# Side-chain changes in a minibinder against acylphosphatase

The starting design is an 85-residue helical minibinder that rests its third and fourth helices against an acylphosphatase from a Verrucomicrobiales bacterium. All structures and binding effects described here are predictions, and none has been measured.

Target sequence: MTKRIHVYFSGHVQGIGFRYSVKQLSLEFEVTGWVKNLPDGRVEMVAEGVNSELEAFQSAIPDAGLRRFIHKTDSNWSQGTGEFKGFEIVR

Starting binder sequence: SLKEKVKRVFNVLKGLVGEEKAKKFIKDFLKEVKKKKVGEEEAIDMLEHYALKFVENLLEEQGLKPGDEVFEKKLEDFIEKIKNN

In silico complex, binder last:
């Protein structure tokens, strides 16, 4: 069953290659979606996949060299739509 | 733009490691961008990622360790210098 997580990362998360790190990490999981920089300085991510893949993916993000830059993570789960074909960096 | 970001990163790295090594870094980066055929926005993030890793390795070669006050301060200074805001 496809689930969705909608995540906001706060901290010194822009200007450090955050989105690229997340996209590269996503290649190791069965997830689709996107990641983008927000005008308020946060990074926003939407990802879809089965529950276990999403849990593993989200848990791995700090360990992709990003932990020291992340001050707060806000996540919300919902039903997936299957609308994404890959995992992309968006504007 | 990517061109502006590349110029900024090159100039900062040139000050840290000299022109030859900074040119090699940029050459290798541009080769990867061409190979992966990524768009400008992704290439900017890609540059940030590779540049950060390059400086982290440089600091470790100098005997500094992640978590040390000096290491973290130098890394933060680098990040600020390559910002485009």
């Amino acid at each position: 069953m496809t689930k969705r997580i909608h995540v906001y990362f706060s901290g010194h998360v822009q200007g450090i290659g955050f989105r690229y790190s997340v996209k590269q990490l996503s290649l190791e999981f069965e997830v689709t979606g996107w990641v983008k920089n927000l005008p308020d300085g946060r990074v926003e991510m939407v990802a879809e996949g089965v529950n276990s893949e999403l849990e593993a993916f989200q848990s791995a993000i700090p360990d992709a060299g990003l932990r020291r830059f992340i001050h707060k993570t806000d996540s919300n789960w919902s039903q997936g739509t299957g609308e994404f074909k890959g995992f992309e960096i968006v504007r | 733009s990517l061109k502006e970001k590349v110029k900024r990163v090159f100039n900062v790295l040139k000050g840290l490691v000299g022109e030859e090594k900074a040119k090699k870094f940029i050459k290798d980066f541009l080769k990867e961008v061409k190979k992966k055929k990524v768009g400008e926005e992704e290439a900017i993030d890609m540059l940030e990622h590779y540049a950060l890793k390059f400086v982290e390795n440089l600091l470790e070669e100098q005997g500094l360790k992640p978590g040390d006050e000096v290491f973290e301060k130098k890394l933060e200074d680098f990040i600020e210098k390559i910002k485009n805001n």

Helix 3 supplies most of the contacts. Its D45 and E48 hydrogen-bond to the target's backbone from I16 to Y20, where a loop runs into a helix. Binder M46, H49 and Y50 gather around target Y20, while binder L52 and I79 cover target I16 and F69. Acidic binder residues also pair with target R19, K23 and R68. Each design below is compared with the baseline, the best design up to that point.

## E41R

What happens when binder E41, on helix 3, becomes a positively charged arginine? The modelled interface deteriorates, so E41 stays. Glutamate lies against target R19 and forms a salt bridge with it. Arginine instead settles against target I89, V90 and R91, close to the positive charge of R91. Trading attraction for repulsion probably outweighs the new packing.

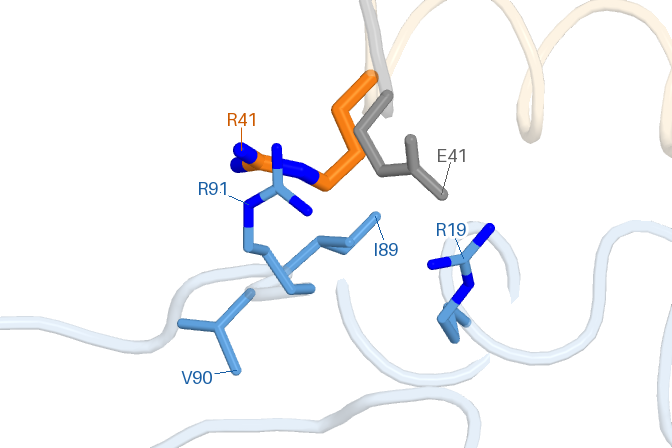
E41R beside target R19, I89, V90 and R91, with the old side chain in gray, the new one in orange and target residues in blue. Here and below, any dashes link polar atoms that lie close in one sampled model; the description keeps to bonds found in a majority of the models.

## E41Q

How does a neutral glutamine fare at the same position? It too makes the modelled interface deteriorate, and the change is dropped. Glutamine is about the size of glutamate and still touches target R19, but cannot form the salt bridge. This suggests that glutamate contributes through its charge.

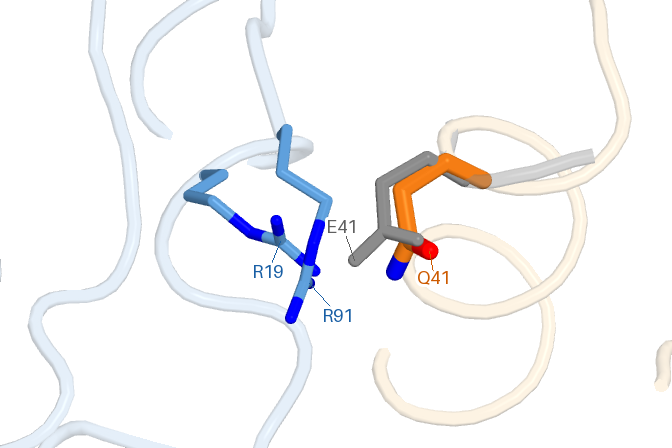
E41Q with target R19 and R91.

## D45S

What follows from replacing binder D45, on helix 3, with serine? The modelled interface improves, and D45S enters the baseline. Aspartate forms a salt bridge with target R19 and hydrogen-bonds to the backbone of target F18, R19 and Y20. Serine keeps the bond to Y20 and still fits against R19 and Y20.

The loss of contacts does not explain a gain. Possibly a small, neutral hydroxyl is easier to bury here than a carboxylate, which must shed tightly held water.

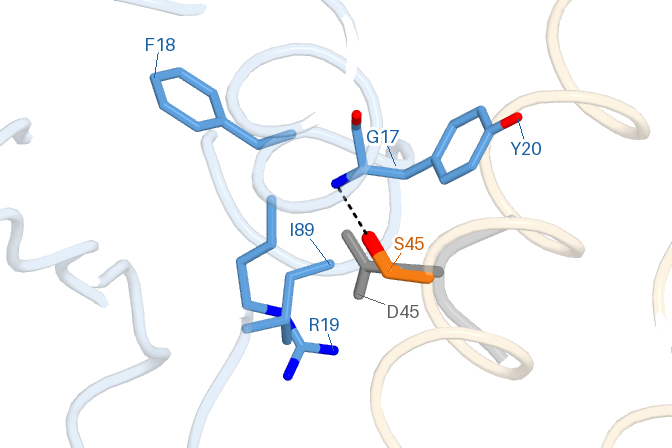
D45S among target G17, F18, R19, Y20 and I89.

## E48Y

How does the design respond to tyrosine in place of binder E48, a turn further along helix 3? Its modelled interface deteriorates, and E48 is retained. Both side chains lie against target G15 and I16, but tyrosine lacks the hydrogen bond to the backbone of target G17. Backbone NH groups near the start of a helix are good partners for a carboxylate, and an aromatic ring is probably a poor substitute.

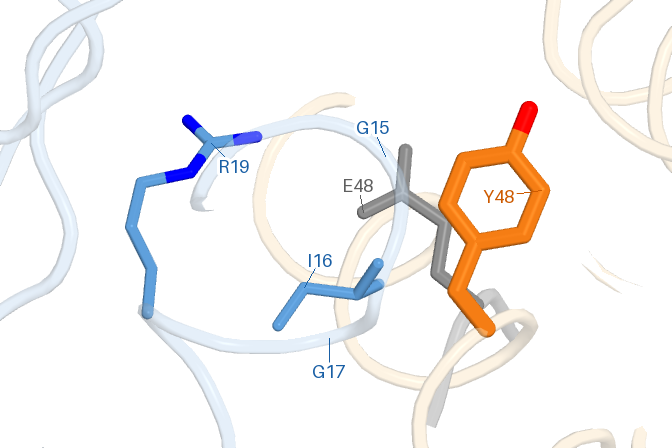
E48Y next to target G15, I16, G17 and R19.

## E56Y

What does tyrosine do at binder E56, also on helix 3? The modelled interface holds about level, leaving the baseline as it is. The salt bridge to target R68 gives way to a hydrogen bond and packing with that same arginine, apparently an even exchange.

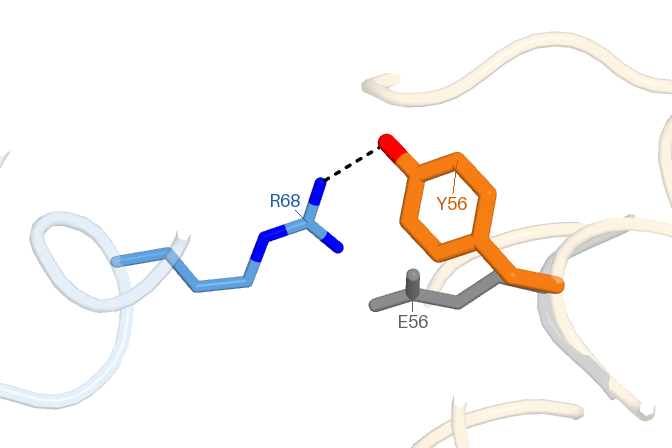
E56Y alongside target R68.

## K36L

What if K36, in a binder loop, becomes leucine? Little changes in the quality of the modelled interface, and lysine stays. Leucine loses the hydrogen bond to target Y20 and finds no lasting partner, while binder Y50 gains packing against Y20. Either that packing compensates or the original bond matters little.

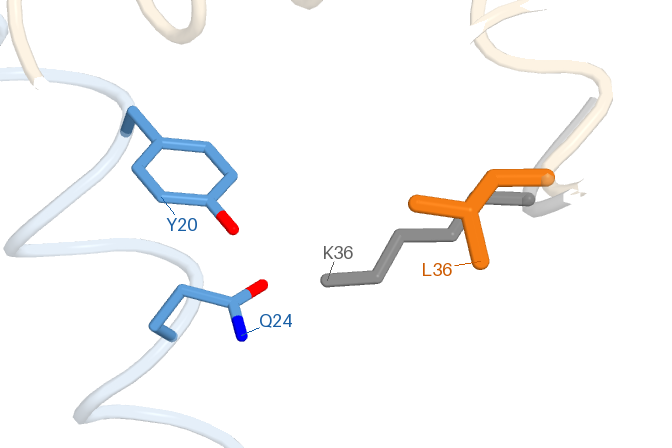
Binder K36L with target Y20 and Q24.

## I79M

How does a flexible methionine compare with the branched I79 on binder helix 4? The modelled interface is about as good as before, so the change is not carried forward. In this baseline isoleucine rests on target I16, whereas methionine also reaches target H12 and F69. Touching more residues does not necessarily bring a predicted benefit.

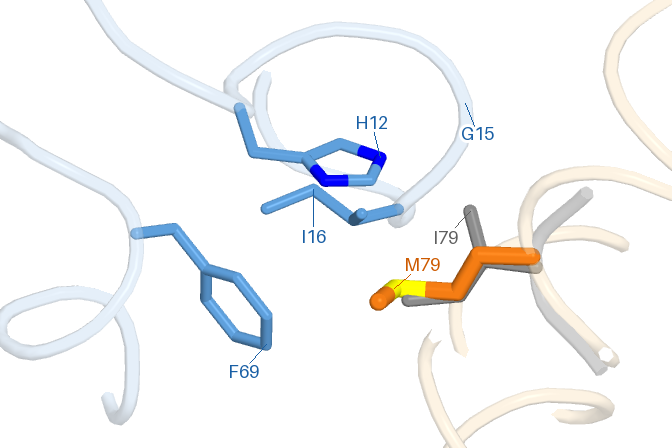
I79M amid target H12, G15, I16 and F69.

## E48V

What comes of putting valine at binder E48? The modelled interface deteriorates sharply, and the baseline keeps glutamate. The binder can no longer be placed reliably on the target, so there are no new contacts to interpret. Valine's short, nonpolar side chain cannot reproduce the hydrogen bond to target G17, which may be part of the reason.

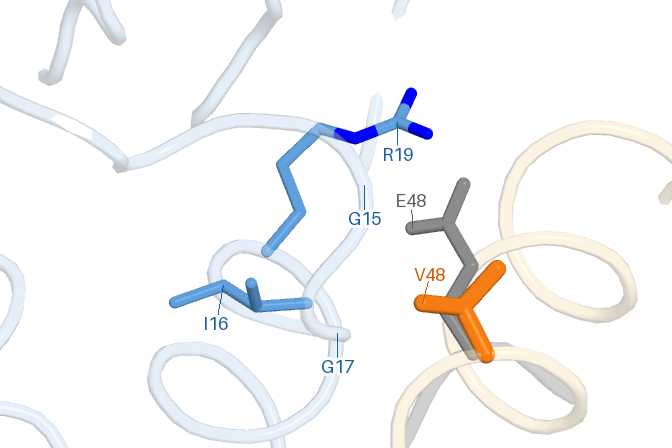
E48V laid onto the baseline's pose, with target G15, I16, G17 and R19.

## E56K

What is the effect of reversing the charge at binder E56 with lysine? The modelled interface neither improves nor deteriorates appreciably, and E56 remains. The salt bridge to target R68 disappears, and lysine makes no consistent contact in its place. Together with E56Y, this suggests that the bridge is dispensable, perhaps because binder E72 also pairs with R68.

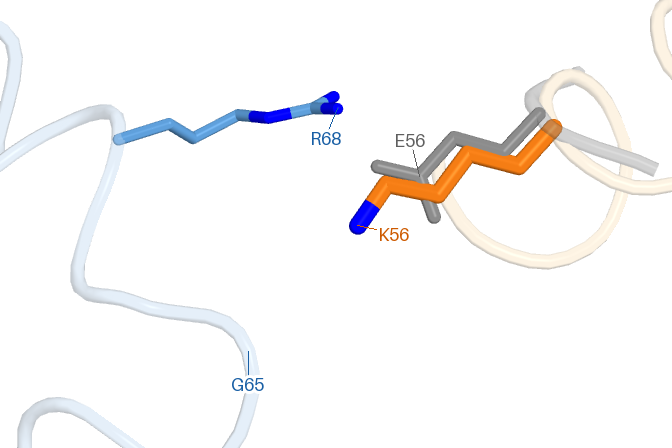
E56K near target G65 and R68.

## E48S

How does a small, polar serine behave in place of binder E48? With this change the modelled interface deteriorates, so it is set aside. Serine touches target I16 but loses both the contact with target G15 and the backbone bond to G17. Binder Y50 also loses its hydrogen bond to target Y20. Although serine can form hydrogen bonds, it seems too short to make glutamate's.

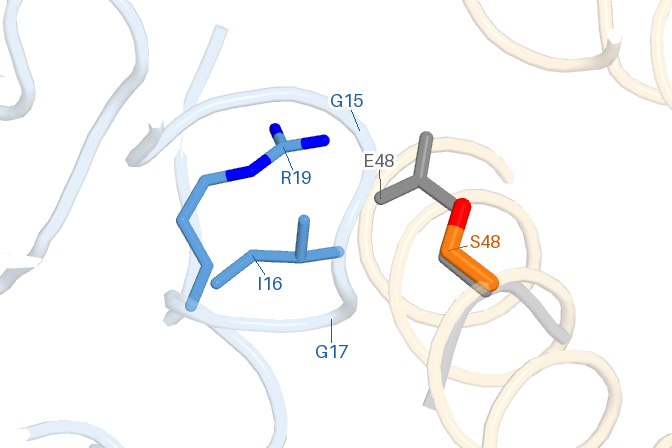
E48S shown with target G15, I16, G17 and R19.

## E76M

What happens when binder E76, on helix 4, becomes methionine? The modelled interface improves, and E76M joins D45S in the baseline. Glutamate only grazes target H12, whereas methionine settles against it. A flexible, sulfur-containing side chain suits the face of a histidine ring, and it plausibly extends the nonpolar patch formed by binder L52 and I79.

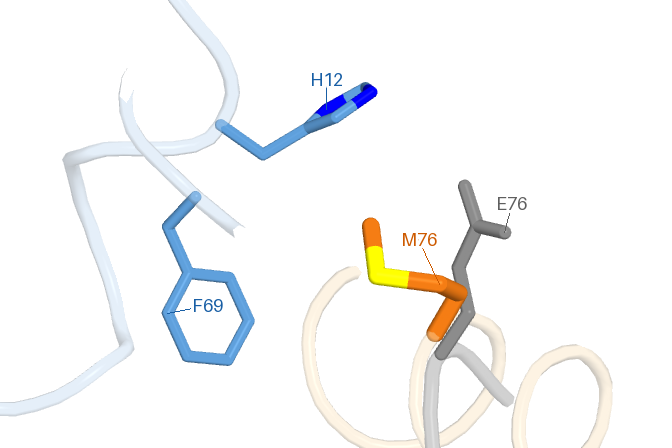
E76M with target H12 and F69.

## S45K

What does lysine do at binder position 45, now held by serine? The modelled interface deteriorates severely, and S45 stays. In the current baseline, serine nestles against target R19 and Y20 and hydrogen-bonds to their backbone. With lysine, no dependable arrangement of the complex emerges. A long, positive side chain probably lacks room here and may also be repelled by R19.

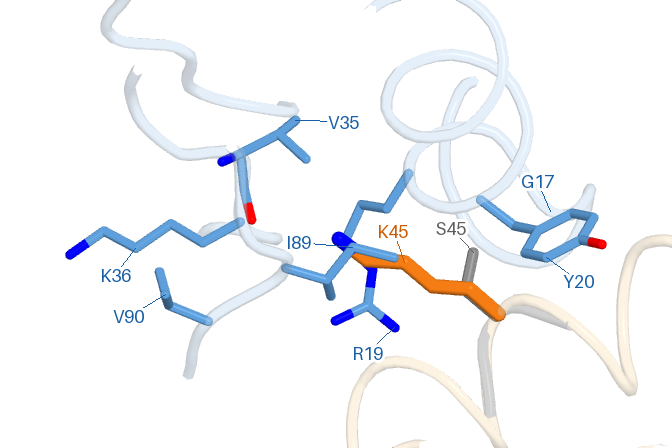
S45K superimposed on the baseline's pose, with target residues including G17, R19, Y20 and I89.

## S45M

How does an uncharged methionine fare at binder S45? Again the modelled interface deteriorates greatly, and serine is kept. Methionine leans on target R19 and I89, but gives up the backbone hydrogen bonds and the contact with target Y20. Since both long replacements do badly, size and lost backbone bonding offer a likelier shared explanation than charge.

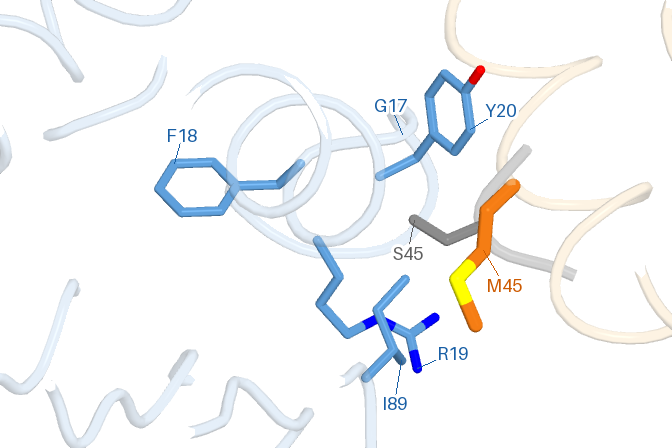
S45M among target G17, F18, R19, Y20 and I89.

## N84P

What if N84, in the binder's C-terminal loop, becomes proline? This change improves the modelled interface and is carried forward with D45S and E76M. Asparagine has no persistent contact with the target, while proline rests against target Q14. Proline restricts the backbone, so it may steady the tail in a useful position. Elsewhere, binder E41 gains a salt bridge to target R91 and binder E42 loses packing with target K23, so the effect may not be purely local.

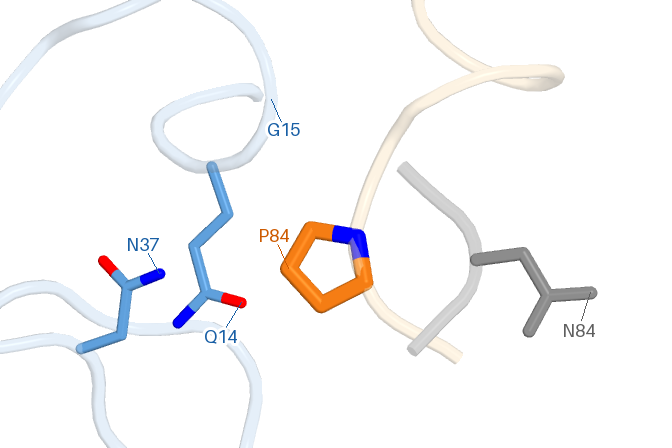
N84P beside target Q14, G15 and N37.

## E41P

How does the design respond to proline at binder E41? Its modelled interface comes out about even, and the baseline retains glutamate. Salt bridges to target R19 and R91 are lost, but proline fits against target I89, V90 and R91, and binder E48 now pairs with R19. These replacements may explain why losing the charge is tolerated here and not in E41Q, although the baselines also differ.

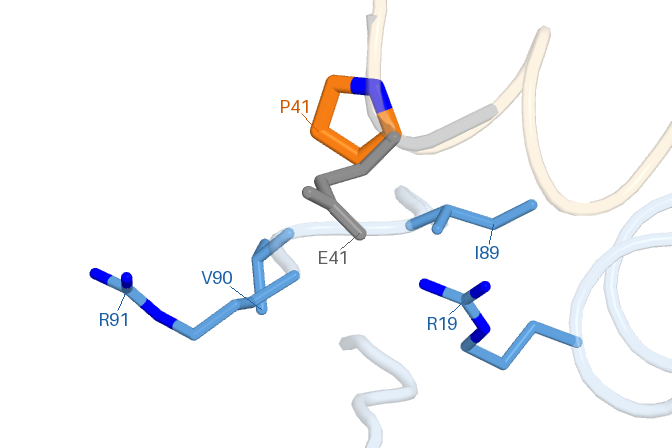
E41P with target R19, I89, V90 and R91.

## E48N

What follows from exchanging binder E48 for asparagine? The modelled interface deteriorates steeply, so E48 stays. The shorter, neutral side chain still touches target G15 and I16 but misses the backbone of G17. The hydrogen bond from binder Y50 to target Y20 and the contact of binder P84 with target Q14 also vanish, suggesting that the disturbance spreads across the site.

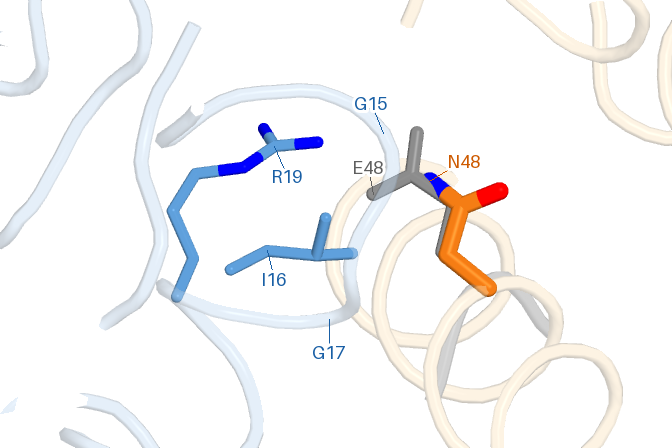
E48N next to target G15, I16, G17 and R19.

## The design with D45S, E76M and N84P

The best design overall carries D45S, E76M and N84P. Its modelled interface improves greatly on that of the starting design and is predicted with confidence.

Final binder sequence: SLKEKVKRVFNVLKGLVGEEKAKKFIKDFLKEVKKKKVGEEEAISMLEHYALKFVENLLEEQGLKPGDEVFEKKLMDFIEKIKPN

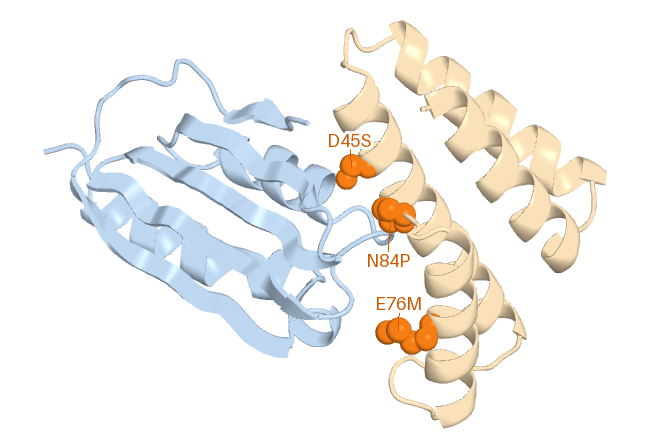
The whole final complex, with the target in pale blue, the binder in pale orange and the side chains from D45S, E76M and N84P as orange spheres.

## What this target wants from a binder

Above all, the predictions favor a close fit between helix 3 and the target stretch from G15 to Y20. Binder position 48 does best with glutamate, which reaches the backbone of target G17. Tyrosine and serine do worse there, and valine and asparagine far worse. Position 45 favors a small side chain that can hydrogen-bond to the backbone, with serine ahead of aspartate, and long residues such as lysine and methionine are best avoided.

Around this center, the favored design surrounds target Y20 with binder M46, H49 and Y50, though these positions are not varied. Nonpolar binder L52, M76 and I79 cover target I16, F69 and H12, and binder P84 meets target Q14.

At binder position 41, near target R19 and R91, the predictions favor glutamate over glutamine or arginine, with proline a comparable alternative. Binder positions 36, 56 and 79 tolerate the changes tried, so they appear to leave more freedom than the positions that contact the target's backbone.